# Fitting a nanobody to an archaeal peptidase

Let's begin with one aspartate. It sits in the D-T-G motif, the signature of aspartic proteases, in our target: a peptidase A2 domain-containing protein from unclassified Candidatus Bathyarchaeota.

Here is the target: MIVKAEVTLKGLRGSEKCRALVDTGAIMTVVDRSLAEAIGVTYTSRKRSLTSATGHKLVGEIAIVRELTVEDEVLDYEKVLVVEFDGEVKKALRKLDVNDSIILGVTSVELASFLPDTTTGKLRKIEAFLF

And here is our starting binder, a 124-residue nanobody: QVQLQESGGGLVQAGGSLRLSCAASGRIDSIFNMGWFRQAPGKEREFVATVNSEADSTVYADFVKGRFTLSRDNAKNMVYLQMNSLKPEDTAVYYCGASEHFFGIRETSDVSYWGQGTQVTVSS

Computed backbone of the complex, before any changes:
Amino acid sequence: MIVKAEVTLKGLRGSEKCRALVDTGAIMTVVDRSLAEAIGVTYTSRKRSLTSATGHKLVGEIAIVRELTVEDEVLDYEKVLVVEFDGEVKKALRKLDVNDSIILGVTSVELASFLPDTTTGKLRKIEAFLF
Amino acid sequence: QVQLQESGGGLVQAGGSLRLSCAASGRIDSIFNMGWFRQAPGKEREFVATVNSEADSTVYADFVKGRFTLSRDNAKNMVYLQMNSLKPEDTAVYYCGASEHFFGIRETSDVSYWGQGTQVTVSS
């Protein structure tokens, strides 16, 4: 099953609570530019590229979200990649019955002490961090 | 786990055609991208073509444009590579690749699962 999670993004100007696709193959959480602007994020001078679902190279801007909640776990000052999602990406996300403006990455999931569970389509909480 | 099985490779004369198939099985419900890479002797594995199941888009490497066509059968979890106008330079092992990334694949590091490969040999 594809994995979905409840997330809340809180920025400098607003917040968004939604169901997000968990992309087990993505390192960073990816946020659409329109959503990032609406909540208010802090941009860095750092950029990173990725390949869009339509096969084109996209250049994203690394930004800080003041607070990202994954299910019941709050992450402060979470790094995200801000990209402009095109209409085909947004349509594909809506077809999956998830928010069309955020994809939750592995670093956010693991920092919140979760693992994706493809048998249930949900996150499973773990206590197995070694410091 | 996901298993990928290629078929359709073989020996063909230059100018000929082959159709490669890749069947996906196992826990395939989180696979967003399937495609083809190839590896010639002494070279690194290189991108050929990919398709995203949700964005309904197909991407080809520049060297393949106009000669190969990637298609899929979602009901059977199959992808096909129709290779026309084959050249000796197309001689390689062709690998099916699949990815759990929602965003596309173009690098070997983007691929989550590989098939065993199928040999394509184009004689002059």
């Amino acid at each position: 099953m594809i994995v979905k999670a409840e997330v809340t993004l809180k920025g400098l100007r607003g917040s968004e609570k939604c169901r997000a696709l968990v992309d087990t193959g993505a390192i960073m959480t990816v946020v659409d530019r329109s959503l990032a602007e609406a909540i208010g994020v802090t941009y860095t001078s750092r950029k990173r590229s990725l390949t869009s679902a339509t096969g084109h190279k996209l250049v994203g801007e690394i930004a800080i979200v003041r607070e990202l909640t994954v299910e019941d776990e709050v992450l402060d000052y979470e790094k995200v990649l801000v990209v402009e999602f095109d209409g085909e990406v947004k349509k594909a996300l809506r077809k999956l019955d998830v928010n069309d403006s955020i994809i939750l990455g592995v670093t956010s999931v693991e920092l919140a002490s979760f693992l994706p569970d493809t048998t249930t389509g949900k996150l499973r909480k773990i206590e197995a961090f070694l410091f | 786990q996901v298993q990928l099985q290629e078929s359709g490779g073989g020996l063909v004369q230059a100018g000929g055609s082959l159709r490669l198939s890749c069947a996906a099985s196992g826990r395939i419900d989180s696979i967003f991208n399937m495609g083809w890479f190839r590896q010639a002797p002494g070279k690194e594995r290189e991108f050929v073509a990919t398709v995203n199941s949700e964005a309904d888009s197909t991407v080809y490497a520049d060297f393949v444009k106009g000669r190969f066509t990637l298609s899929r059968d979602n009901a059977k979890n199959m992808v096909y590579l129709q290779m026309n106008s084959l050249k000796p330079e197309d001689t390689a092992v062709y690998y099916c690749g699949a990815s759990e990334h929602f965003f596309g694949i173009r690098e070997t590091s983007d691929v989550s699962y590989w098939g065993q490969g199928t040999q394509v040999t184009v004689s002059s």

Every structure and binding effect here is a model prediction, so experiments could tell a different story. Numbering is sequential along each chain, with no antibody scheme, and our aspartate is target D23. Mutations are always in the binder, and each design is built on and compared with the current lead, the best so far.

## The target's N-terminus and hydrophobic patch

Take D29F, in CDR1. The binder's aspartate rests against target M1 and hydrogen-bonds to its backbone. The design is predicted to bind far worse. It has no reliable pose, but phenylalanine's side chain cannot make that bond, which may be the trouble.

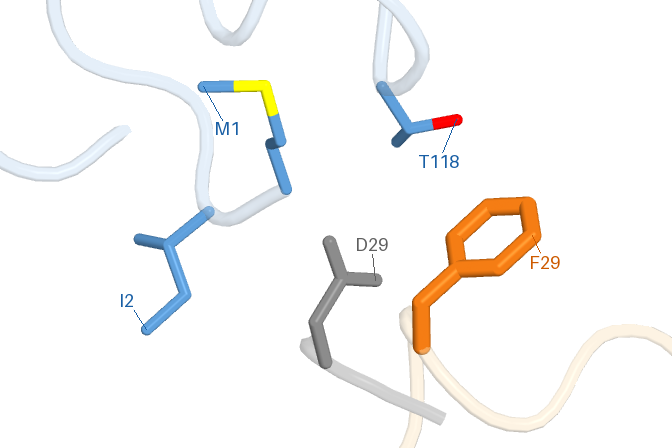
D29F beside target M1, I2 and T118, with the old side chain gray, the new one orange and target residues blue. The close-ups each come from a single predicted structure, whose polar contacts are dashed; the discussion ignores those that don't recur across predictions.

Now F102L, in CDR3. The ring nestles among target L21, V89, A92, L93, L96 and I103, while the backbone bonds to target D23. The modelled interaction gets weaker, and the binder's placement becomes uncertain. Leucine is hydrophobic too, but probably too small to cover this patch.

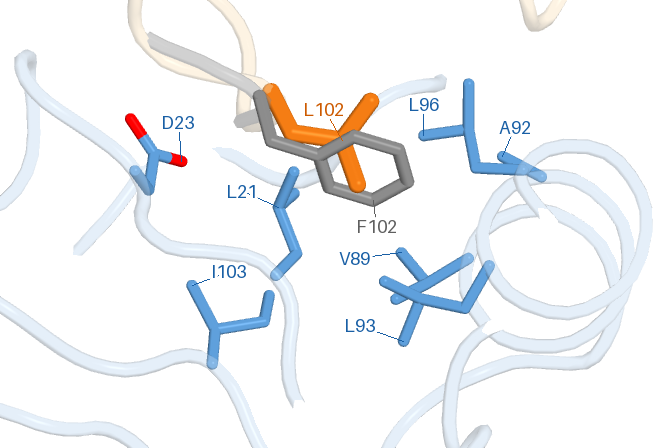
F102L among target L21, D23, V89, A92, L93, L96 and I103.

In S30A+F32Y+V59T, the old serine grazes target M1, I2 and T118, the phenylalanine lies on target L21 and L96, and the CDR2 valine meets target G55. The calculation disfavors this design. A tyrosine hydroxyl might sit poorly against leucines, but without a trustworthy pose we cannot apportion blame.

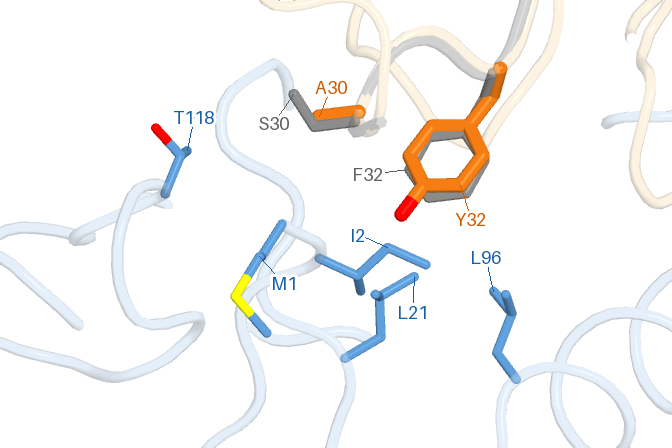
S30A+F32Y near target M1, I2, L21, L96 and T118.

## The target's strand and helix

Consider E54K+F103L+G104H. Binder E54, in CDR2, forms a salt bridge with target K95 and touches L96. Binder F103 sits against target V30, L50, S52 and I103, and binder G104 pairs backbone to backbone with target T51 and S52. The predicted effect is strongly negative, with no dependable pose. Charge repulsion, a lost ring and crowding at the strand are all plausible causes.

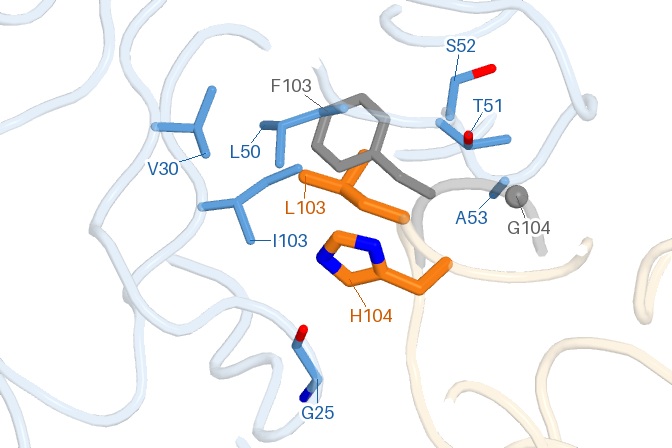
F103L+G104H with target V30, L50, T51, S52 and I103.

F32Y+S57A alters the ring on target L21 and L96, along with a CDR2 serine that hydrogen-bonds to the backbone of target A53. This design is far inferior by the score. The model cannot place it confidently, and either mutation could be responsible.

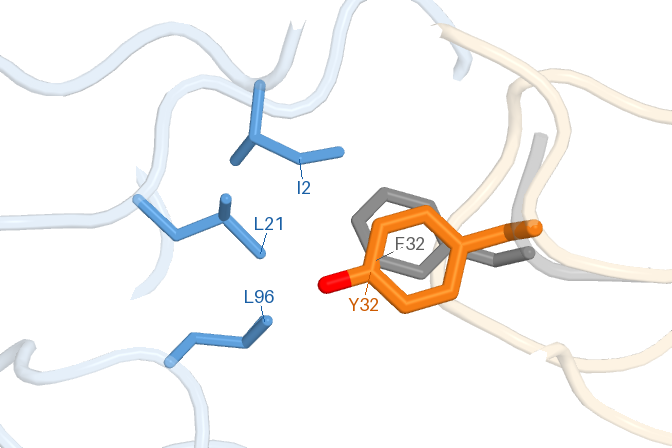
F32Y next to target I2, L21 and L96.

D29N+F102P+R106K changes the aspartate on target M1, the ring in the hydrophobic patch, and a CDR3 arginine lying on target T51. It is predicted to bind worse, and no clear pose emerges. Proline is a natural suspect, lacking both an aromatic ring and a backbone NH, though it is not tested alone.

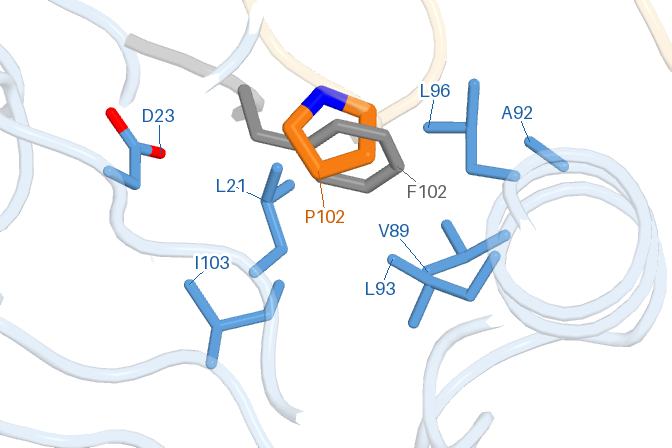
F102P amid target L21, D23, V89, L93, L96 and I103.

What about R27L+E54K+S57N? The CDR1 arginine skims target T118 and T119, the glutamate pairs with target K95, and the serine bonds to target A53. The modelled interaction gets much weaker. The pose is unresolved, but once again a lysine facing a lysine may contribute.

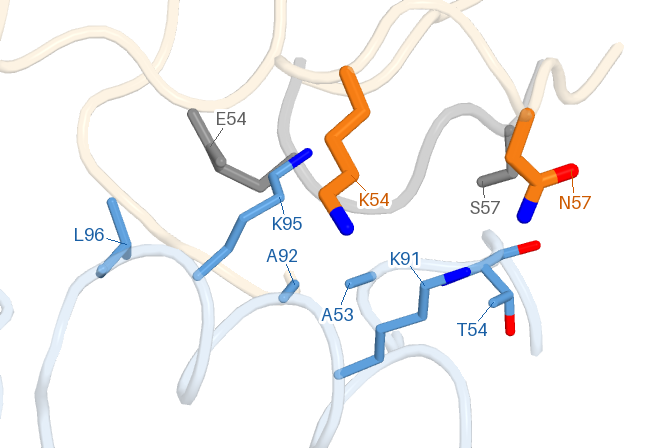
E54K+S57N, laid onto the earlier design's pose, near target A53, T54, K95 and L96.

S57G+S109G removes the serine side chain at target A53, and another in CDR3 that has no lasting target contact. The calculation favors it, so both mutations enter the current lead. Binder G57 only brushes target A53, T54 and G55, and binder G109 still makes no steady contact. Elsewhere, binder N52 now leans on target A53, and binder E100 on target T24. Glycine's flexibility may let the loops settle, though we cannot say which mutation matters.

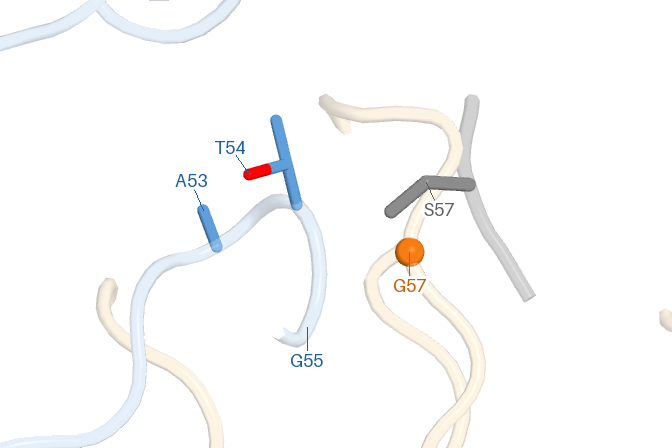
S57G beside target A53, T54 and G55.

## The aspartate loop and its surroundings

Next is H101N, in CDR3. In the current lead, the histidine hydrogen-bonds to target D23 and the G25 backbone, and lies against G25 and A26. The predicted effect is negative. Asparagine keeps only the G25 contacts, while binder F32 trades target L96 for I2. The likely cost is giving up D23 and A26 with nothing new on that loop.

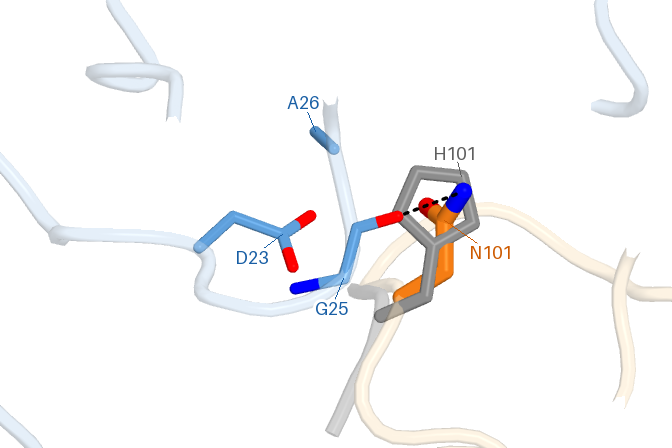
H101N at target D23, G25 and A26.

In R27S+F32Y+G57W, the arginine just reaches target T119, the phenylalanine covers target L21 and L96, and the glycine skims target A53 through G55. This one is strongly disfavored by the calculation and lacks a convincing pose. Tryptophan may crowd the loop. Notice also that F32Y appears in three losing designs, though never alone.

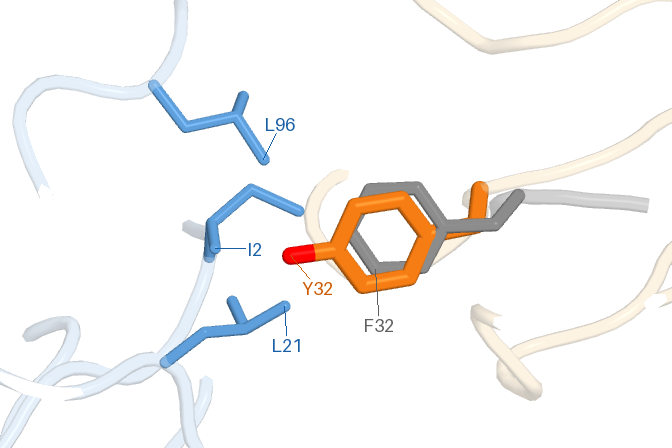
F32Y with target I2, L21 and L96.

## Where CDR2 and CDR3 meet the target

Now E54A. In the current lead, this glutamate no longer makes its salt bridge and only grazes target A92, K95 and L96. The design is predicted to bind better and becomes the current lead. Alanine lightly touches target A92. Binder G57 gains a backbone bond to target A53, while binder G104 loses its bond to target S52. Perhaps shedding a poorly paired charge lets CDR2 sit more comfortably.

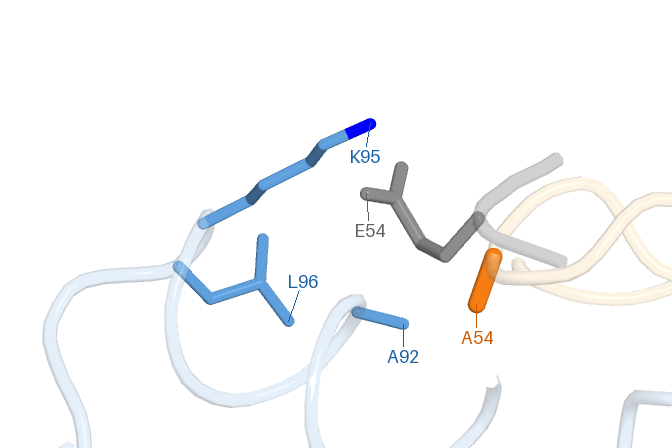
E54A facing target A92, K95 and L96.

Then comes S53L+A55V+G104L. The CDR2 serine has no steady partner, the alanine rests on target A53 and T54, and the glycine makes a backbone bond with target T51. The modelled interaction gets stronger, and we carry all three forward. Binder L104 keeps that bond and lays its side chain across target T51, S52 and A53. Binder V55 additionally reaches target E88, while binder L53 finds no steady partner. Binder F32 gains target I2, and binder F103 loses target F85. Added packing probably helps, but the credit belongs to the set.

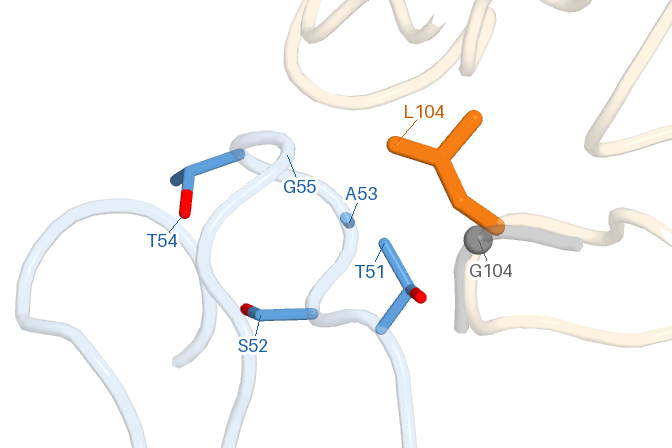
G104L along target T51, S52, A53, T54 and G55.

We return to H101N on this new lead, where the histidine hydrogen-bonds to and rests on target D23 alone. Predicted binding is about the same, so histidine stays. Asparagine instead touches target G25 and bonds to its backbone, while binder F32 loses target I2 and binder F102 loses target V89. This time the G25 contact is new, so it may offset the loss of D23.

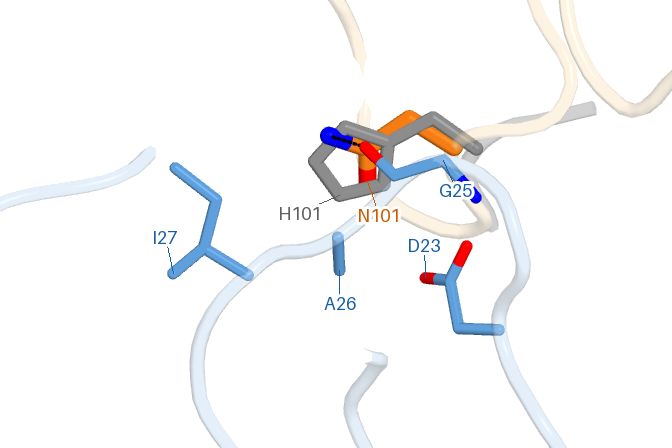
H101N near target D23, G25, A26 and I27.

L104V shortens the side chain lying on target T51, S52 and A53, at a position whose backbone bonds to T51. The design is inferior by the score. Valine still touches T51 and A53, but the S52 contact and backbone bond disappear, as does the bond from binder G57 to target A53. Binder R27 also switches its hydrogen bond from target T119 to T118. Valine's shorter reach and branching near the backbone may disturb the pairing.

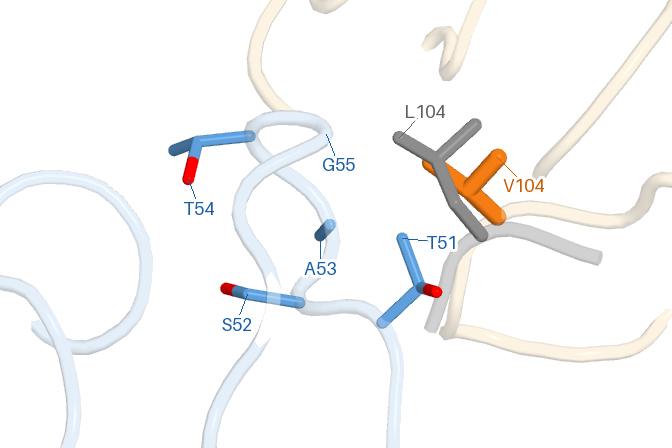
L104V against target T51, S52 and A53.

E100R+H101N+E107S lies entirely in CDR3. Binder E100 hydrogen-bonds to target T24, binder H101 engages target D23, and binder E107 has no regular contact. The predicted effect is roughly neutral, and the current lead stands. Arginine keeps the T24 bond, asparagine moves to target G25, and binder F32 loses target I2. Hydrogen bonding may matter more than charge at position 100.

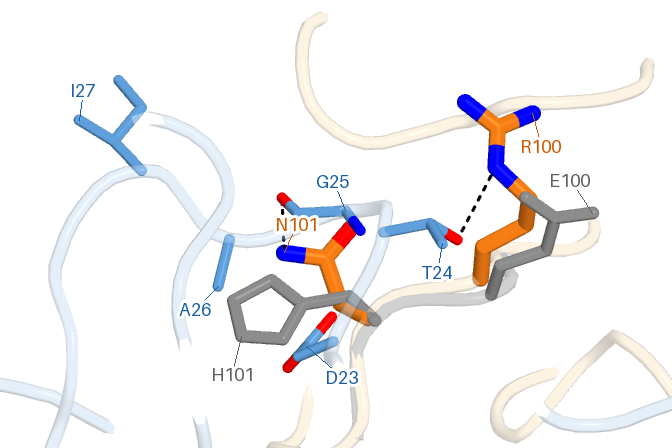
E100R+H101N beside target D23, T24, G25, A26 and I27.

## The interface as a whole

The best design carries S53L+E54A+A55V+S57G+G104L+S109G. It is predicted to bind far better than the start, with moderate confidence in its modelled interface.

Here is its sequence: QVQLQESGGGLVQAGGSLRLSCAASGRIDSIFNMGWFRQAPGKEREFVATVNLAVDGTVYADFVKGRFTLSRDNAKNMVYLQMNSLKPEDTAVYYCGASEHFFLIRETGDVSYWGQGTQVTVSS

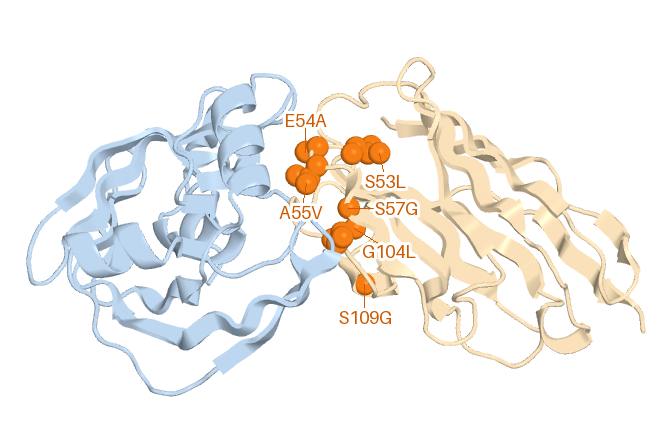
The final complex, with the target pale blue, the binder pale orange and side chains that differ from the start as orange spheres.

So what does this target want? The predictions favor a hydrophobic stretch of CDR3: aromatic F102 on the patch around target L21 and L93, F103 beside it, and L104, in preference to valine, paired with the strand at target T51. At binder positions 100 and 101, they accept polar side chains that bond to the loop around target D23, with histidine at 101 matching or beating asparagine.

In CDR2, they favor alanine over glutamate at 54 and, within combined mutations, valine at 55 and glycine at 57. In CDR1, they favor keeping D29 on target M1 and F32 on the target's leucines.

The calculations argue against phenylalanine at binder position 29 and against losing the ring at 102. They also cast suspicion on tyrosine at 32, lysine at 54 and bulk at 57, although those changes appear only alongside others.